The target was a DUF1801 domain-containing protein from Stenotrophomonas.

Target sequence: MTAPVDFTAKCFGANLRLTRDSDSSWRISLYTFVGKNKTLRNIAFACTHPGKVPRVVPPDADADTPAALWLGSAAFDLPDTLAPKIQAFLAEHAKGGAA

Starting minibinder: SFEEMQAIHIQIVLNFFKSGGKEPSADEVREEPLSRLREGREKLSDAEYEQLQAQAENIREVLKEWKADQ

The predicted pose of the binder on its target:
Amino acid sequence: MTAPVDFTAKCFGANLRLTRDSDSSWRISLYTFVGKNKTLRNIAFACTHPGKVPRVVPPDADADTPAALWLGSAAFDLPDTLAPKIQAFLAEHAKGGAA
Amino acid sequence: SFEEMQAIHIQIVLNFFKSGGKEPSADEVREEPLSRLREGREKLSDAEYEQLQAQAENIREVLKEWKADQ
Repeated sequence: MTAPVDFTAKCFGANLRLTRDSDSSWRISLYTFVGKNKTLRNIAFACTHPGKVPRVVPPDADADTPAALWLGSAAFDLPDTLAPKIQAFLAEHAKGGAA
Repeated sequence: SFEEMQAIHIQIVLNFFKSGGKEPSADEVREEPLSRLREGREKLSDAEYEQLQAQAENIREVLKEWKADQ
């Protein structure tokens, strides 16, 4: 059994998790820790449609646009330093979704 | 659409944390996921709307709790 497809990192002060939600779709979750015991709280998530892989768009300083993660027709901003890490992770693990 | 609303909710949360919970500190930011959801209601199925409404309410609750911790 291989390890699950799972990436975590800080994203603008929140915690981002990127996993394969099923054989054919991807899940992006934001979470944080609250309270005295620093209990993990999921905040929000988004999923790709089946068969779609998130796509990283690099930052463009000339257009003053930040890096972004696209979920098909919609996107959200990424820190410029996180974008290449997510791109490398997706390139390694997303072979079936990009067909 | 559902996909667009999910991305909007993610972006709102990221904006909150990018400012360290300071901008905007008013309830308006924590309410934005609900207000954007109401604006887009007609393009969503009832199931999609219920899921996004629960998420919007969860965003409000968690960000409020996080802010109080600061």

Every structure and binding outcome here was computed by a predictive model, not measured.

The first mutant had methionine in place of Gln55 and phenylalanine in place of Val62, both in binder helix 3. Gln55 had touched target Ala44 and hydrogen-bonded to the Phe45 backbone, while Val62 lay against Arg41 and Ile43. The result was a predicted loss. Phe62 additionally reached target Thr32, but methionine could not keep the hydrogen bond, which may have outweighed the extra packing.

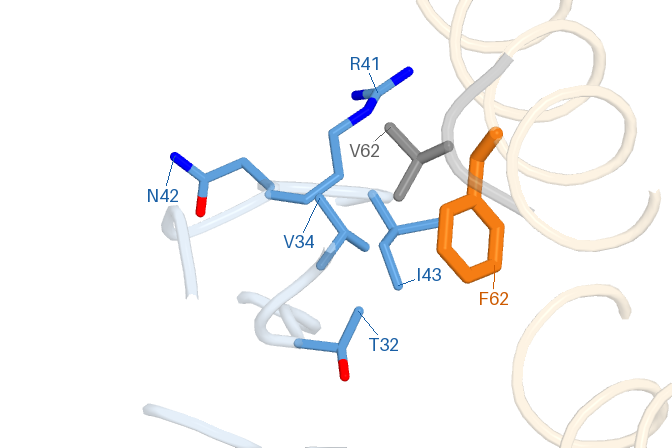
Phenylalanine (orange) in place of Val62 (gray), with target Thr32, Arg41 and Ile43 in blue. Dashes in these pictures mark polar contacts in a single prediction; the description keeps to bonds found in a majority of the models.

Next came lysine in place of Ala7, which touched target Ala74 from helix 1, and serine in place of Pro33, a helix 2 residue without steady target contact. This gave a predicted gain and became the parent sequence. Lys7 reached target Phe76 and bonded to the Leu71 backbone, and binder Lys18 formed a salt bridge with target Asp77. Helix 1 may have settled better, though either mutation could have been responsible.

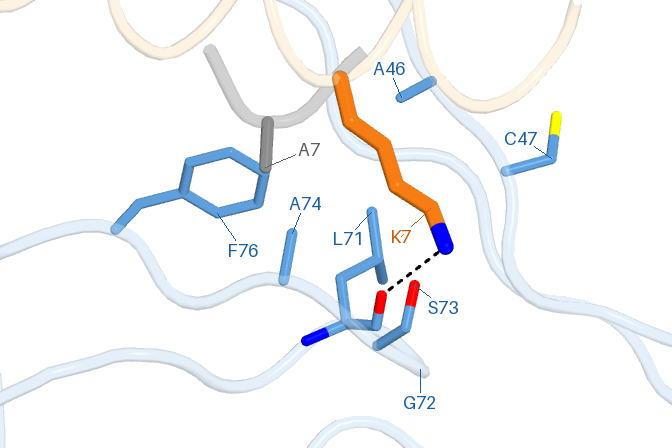
Lysine in place of Ala7, near target Leu71, Ala74 and Phe76.

Methionine in place of Glu3 (helix 1) and alanine in place of Gly40 (helix 2) changed residues with no steady target contact in that parent. A predicted gain followed, and both mutations were kept. Met3 lay against target Cys47 and His49, while Ala40 stayed off the interface. The new packing could have helped, as could alanine's greater preference for helices.

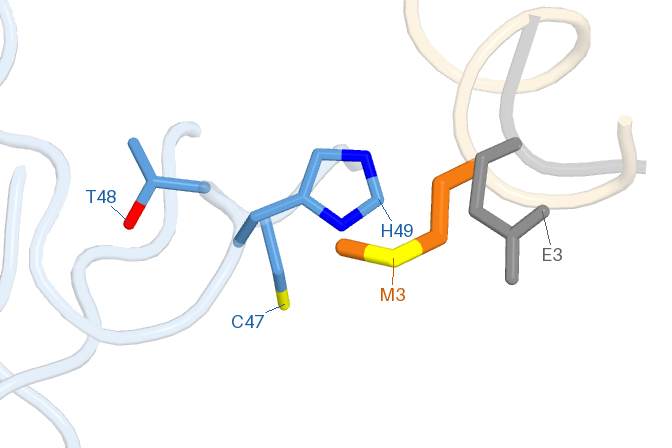
Methionine in place of Glu3, beside target Cys47, Thr48 and His49.

Helix 1 then received phenylalanine in place of Gln11, which touched target Phe76, and isoleucine in place of Val13, which touched Leu30 and Ile43. The predicted loss was large. The binder could no longer be placed with confidence, so crowding by the bigger side chains was only a guess at the cause.

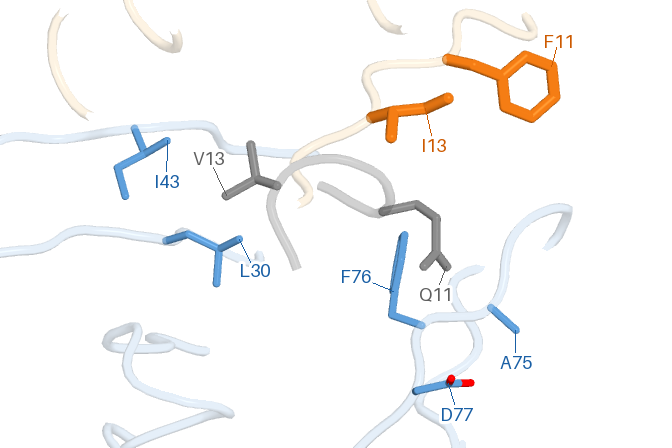
Phenylalanine in place of Gln11 and isoleucine in place of Val13, overlaid on the parent's pose near target Leu30, Ile43 and Phe76.

Another mutant combined asparagine in place of Gln11, the neighbor of target Phe76, with isoleucine in place of Glu65, which touched target Val34 and formed a salt bridge with Arg41 from helix 3. Predicted binding was about unchanged, and the parent sequence stayed. Both new residues kept the packing, and the lost salt bridge apparently mattered little, as is common for exposed ion pairs.

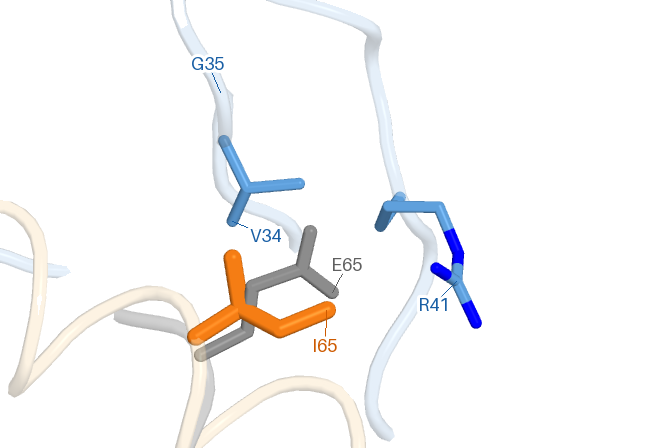
Isoleucine in place of Glu65, with target Val34, Gly35 and Arg41.

Glutamate in place of Lys7 was paired with tyrosine in place of Asp69. Lys7 had contacted target Leu71, Ala74 and Phe76, and Asp69, in helix 3, had bonded to the target's Gly35 backbone. The prediction hardly moved, so neither was kept. Glu7 bonded to the backbone of target Ser73 and Ala74, and Tyr69 rested on Gly35. This suggested that position 7 did not need a positive charge.

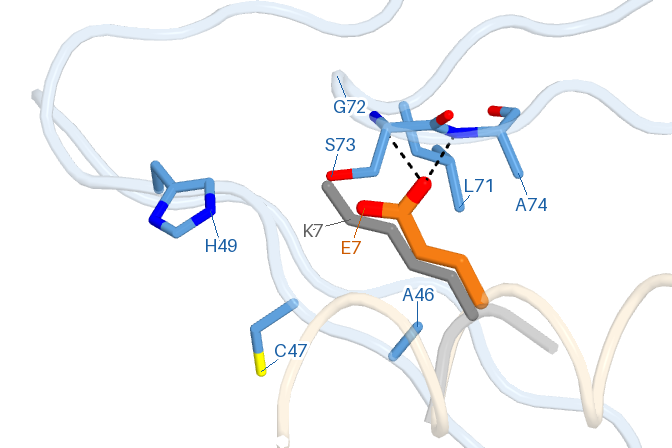
Glutamate in place of Lys7, near target Leu71, Ser73 and Ala74.

Phenylalanine went in place of both Gln6 and Leu14 on helix 1. Gln6 had touched target Phe45 and Ala46, and Leu14 had touched Leu30 and Phe76. A large predicted loss resulted. Both rings reached more of the target, but binder Met3 left target Cys47 and His49, and Lys7 lost its backbone partner. The added bulk may have shifted the helix, so broader contact did not mean a better fit.

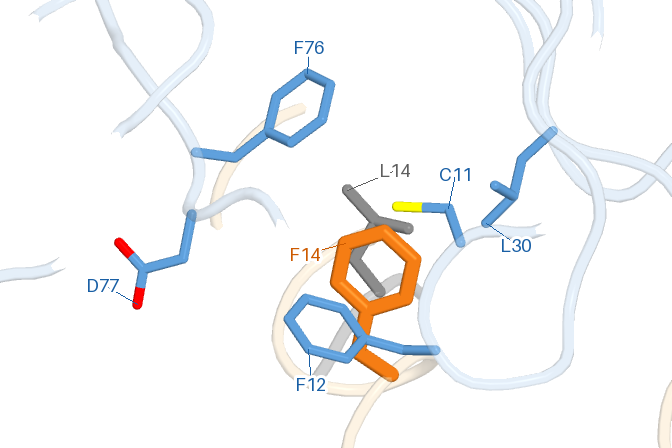
Phenylalanine in place of Leu14, among target Cys11, Phe12, Leu30 and Phe76.

The next mutant carried tyrosine in place of Phe17 (helix 1) and valine in place of Ile59 (helix 3). Both old residues touched target Ile43, and Phe17 also covered Phe12, Gly13 and Ala14. It came out as a predicted loss. The new residues kept the same partners, so the contacts explained little. A hydroxyl in nonpolar surroundings or looser packing by valine could have been the cost.

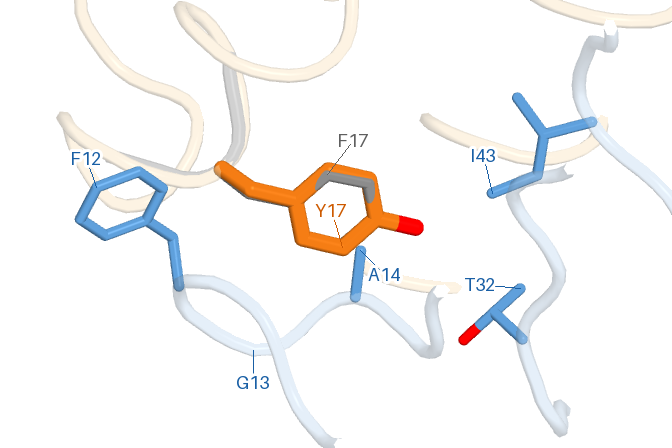
Tyrosine in place of Phe17, beside target Phe12, Gly13, Ala14 and Ile43.

Lysine in place of Glu4, which hydrogen-bonded to target Ser73 from helix 1, came with methionine in place of Ile59, which touched target Ile43. There was no clear predicted gain or loss, and the parent sequence stood. Lys4 made no steady contact, while Met59 still met Ile43. The hydrogen bond seemed dispensable, and methionine an adequate hydrophobic substitute.

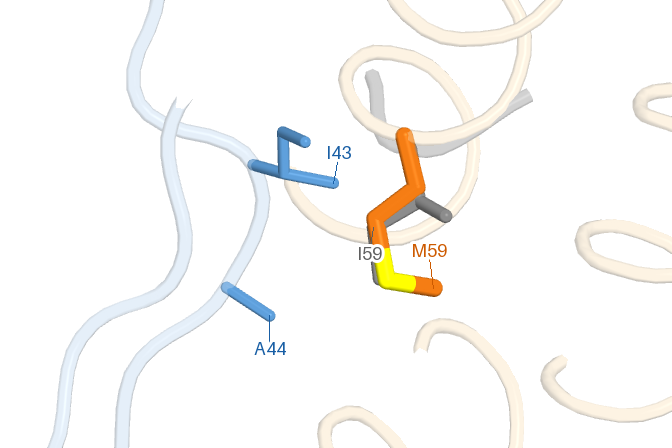
Methionine in place of Ile59, with target Ile43 and Ala44.

Alanine in place of Lys7 was then tried with glutamate in place of Gln51. Lys7 had touched target Leu71, Ala74 and Phe76 and bonded to the Leu71 backbone, whereas Gln51, in helix 3, had no steady partner. The pair produced a predicted gain and became the parent sequence. Ala7 only grazed the target and Glu51 stayed off it, but binder Met3, Glu4 and Ile10 picked up target Leu71, Ala74 and Ala46, respectively. A small residue may have suited helix 1 once Met3 was present, or Glu51 may have helped indirectly. Either way, the reversion was a reason not to credit the earlier gain to lysine alone.

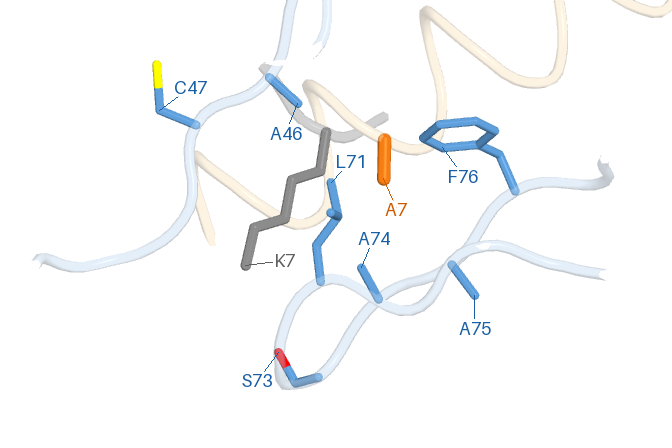
Alanine in place of Lys7, near target Ala46, Leu71, Ala74 and Phe76.

Further along helix 1, one mutant had tryptophan in place of Val13 and phenylalanine in place of Lys18. Val13 had sat against target Leu30 and Ile43, and Lys18 had touched Phe12 and paired with Asp77. This brought a large predicted loss. Trp13 added target Ala14, while Phe18 lost the salt bridge and met a different patch including target Ala9, Lys10 and Leu82. The rings probably forced a less favorable arrangement.

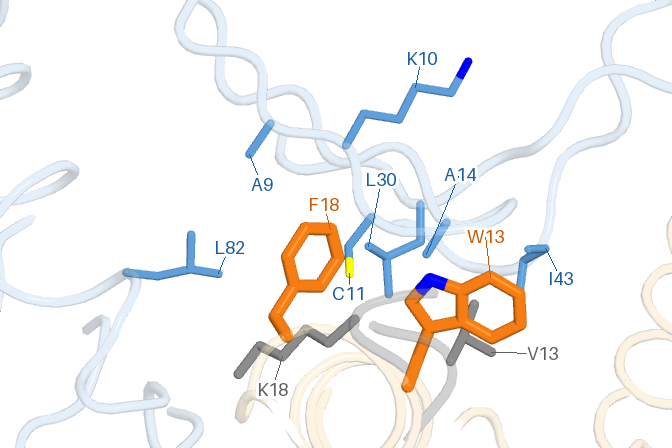
Phenylalanine in place of Lys18 and tryptophan in place of Val13, with the parent overlaid on the new pose near target Lys10, Ala14, Leu30 and Leu82.

Valine in place of Ile10 was combined with serine in place of Glu42. Ile10 reached from helix 1 to target Leu30, Phe45, Ala46 and Phe76, while Glu42, in helix 2, had no lasting contact. The outcome was a predicted loss. Val10 traded target Ala46 for Ala44, binder Met3 and Glu4 lost packing, and Ser42 stayed clear. The shorter valine may have filled this hydrophobic patch less well.

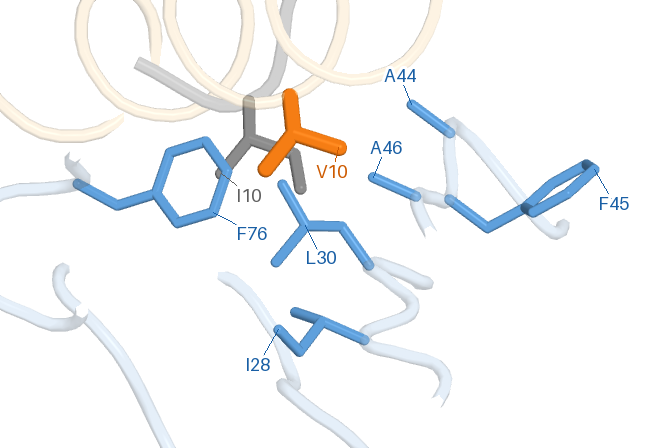
Valine in place of Ile10, among target Leu30, Ala44, Phe45, Ala46 and Phe76.

In helix 3, alanine in place of Glu50 and aspartate in place of Glu57 altered residues with no steady hold on the target. Predicted binding stayed about level, and neither was carried forward. The new residues were also out of contact, which probably explained the indifference.

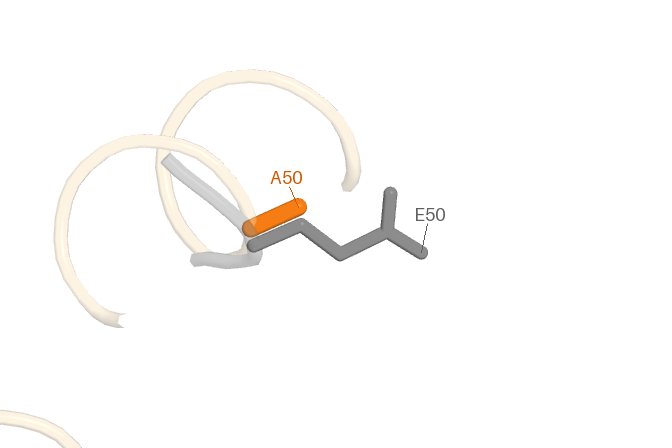
Alanine in place of Glu50, with no target residue near enough to draw.

Isoleucine was put in place of both Gln6, which touched target Ala46, and Leu63, which touched target Ile43 from helix 3. The mutant showed a large predicted loss. Ile6 kept its partner, but Ile63 had none, and binder Ile10 and Ile59 lost packing along the target strand from Ala44 to Ala46. Isoleucine branches close to the backbone, which may have fitted these helical positions poorly.

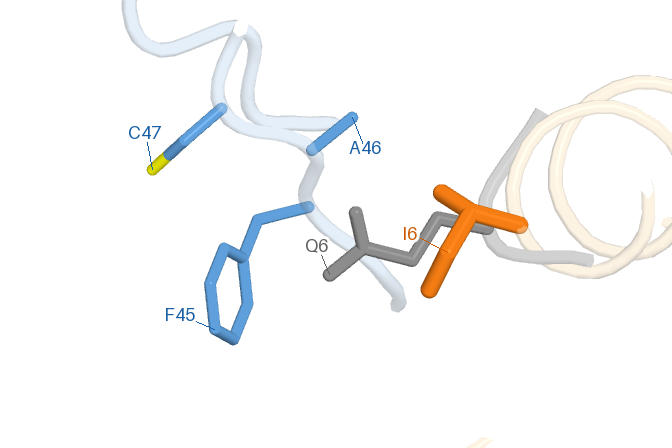
Isoleucine in place of Gln6, beside target Phe45, Ala46 and Cys47.

Then came isoleucine in place of Gln11 and asparagine in place of Phe17. In this parent, Gln11 bonded to the target's Asp77 backbone, and Phe17 covered Gly13, Ala14 and Ile43. The predicted loss was large, and no reliable binding arrangement emerged. Removing a hydrogen-bonding amide and swapping a hydrophobic ring for a small polar group were both plausible causes.

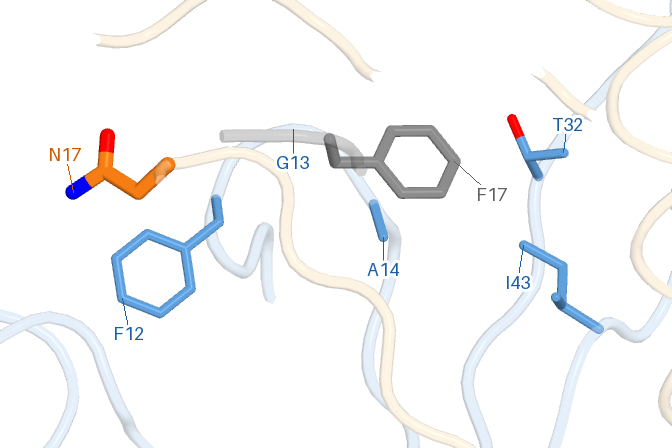
Asparagine in place of Phe17, overlaid on the parent's pose near target Gly13, Ala14 and Ile43.

Tyrosine in place of Phe17 returned, now with leucine in place of Asn58. Phe17 lay on target Gly13, Ala14 and Ile43, and Asn58 bonded from helix 3 to the target's Asn42 backbone. Together they caused a large predicted loss. Tyr17 kept the ring's partners and added target Phe12, but Leu58 merely brushed Arg41. Since this fared worse than the earlier tyrosine mutant, the missing hydrogen bond probably contributed, although the parents differed.

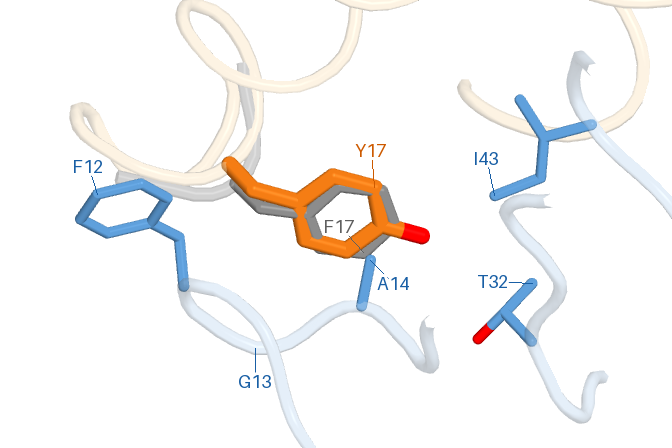
Tyrosine in place of Phe17, with target Phe12, Gly13, Ala14 and Ile43.

Tryptophan in place of Ile10 was tested with valine in place of Phe17. Ile10 had contacted target Leu30, Phe45, Ala46 and Phe76, and Phe17 had contacted Gly13, Ala14 and Ile43. A large loss was predicted. Trp10 spread toward target Leu16, Ile28 and Asp77, Val17 touched only Phe12, and binder Gln11 lost its hold on Asp77. Moving the bulk along helix 1 likely spoiled its match to the surface.

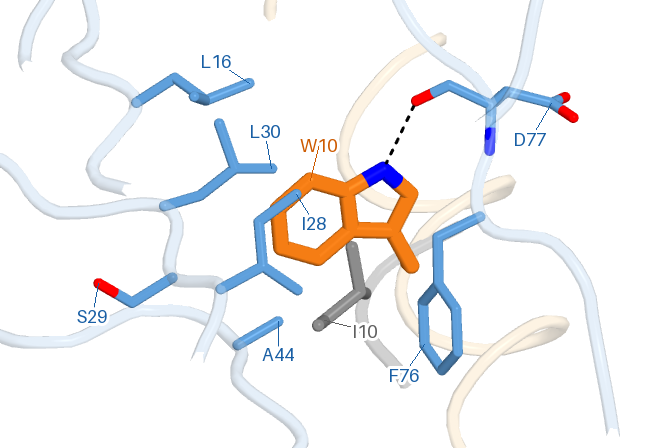
Tryptophan in place of Ile10, among target Leu16, Ile28, Leu30, Phe76 and Asp77.

The best design overall carried methionine in place of Glu3, serine in place of Pro33, alanine in place of Gly40 and glutamate in place of Gln51. It showed a large predicted gain over the start, with a confidently modelled interface.

Final sequence: SFMEMQAIHIQIVLNFFKSGGKEPSADEVREESLSRLREAREKLSDAEYEELQAQAENIREVLKEWKADQ

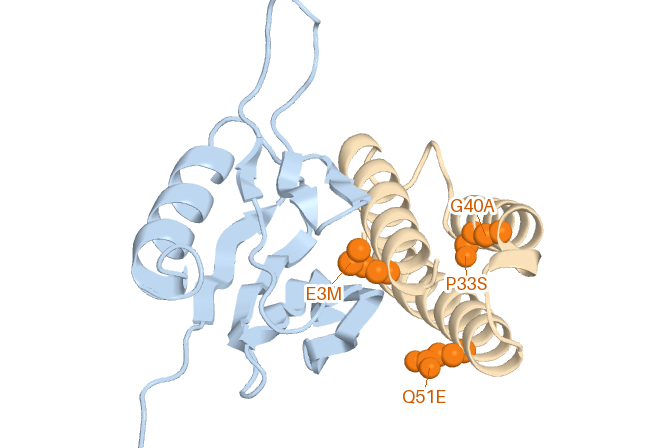
The final complex, with the target pale blue, the binder pale orange and side chains that differ from the start as orange spheres.

The predictions favored a binder that laid helices 1 and 3 across the target's hydrophobic strands. On helix 1, that meant medium-sized aliphatic residues (Ile10, Val13 and Leu14) around target Leu30, with Phe17 over target Gly13, Ala14 and Ile43. On helix 3, it meant Leu63 and either isoleucine or methionine at position 59 against target Ile43. The favored rim was polar, with binder Gln6 beside target Ala46, Gln11 and Lys18 engaging target Asp77, and Asn58 bonding to the target's Asn42 backbone. Asparagine was also tolerated at position 11.

Because mutations came in pairs, these individual preferences remained inferences. Predicted gains came from the edge of the interface or outside it, including methionine at position 3 and the replacement of proline and glycine in helix 2, while binder positions 4, 7, 50, 57, 65 and 69 tolerated change. The predictions argued against mutants that put aromatic rings at positions 6, 10, 11, 13, 14, 18 or 62, added isoleucine at 6, 11, 13 or 63, shrank Ile10, replaced Phe17, or traded the amides at 55 and 58 for hydrophobic side chains.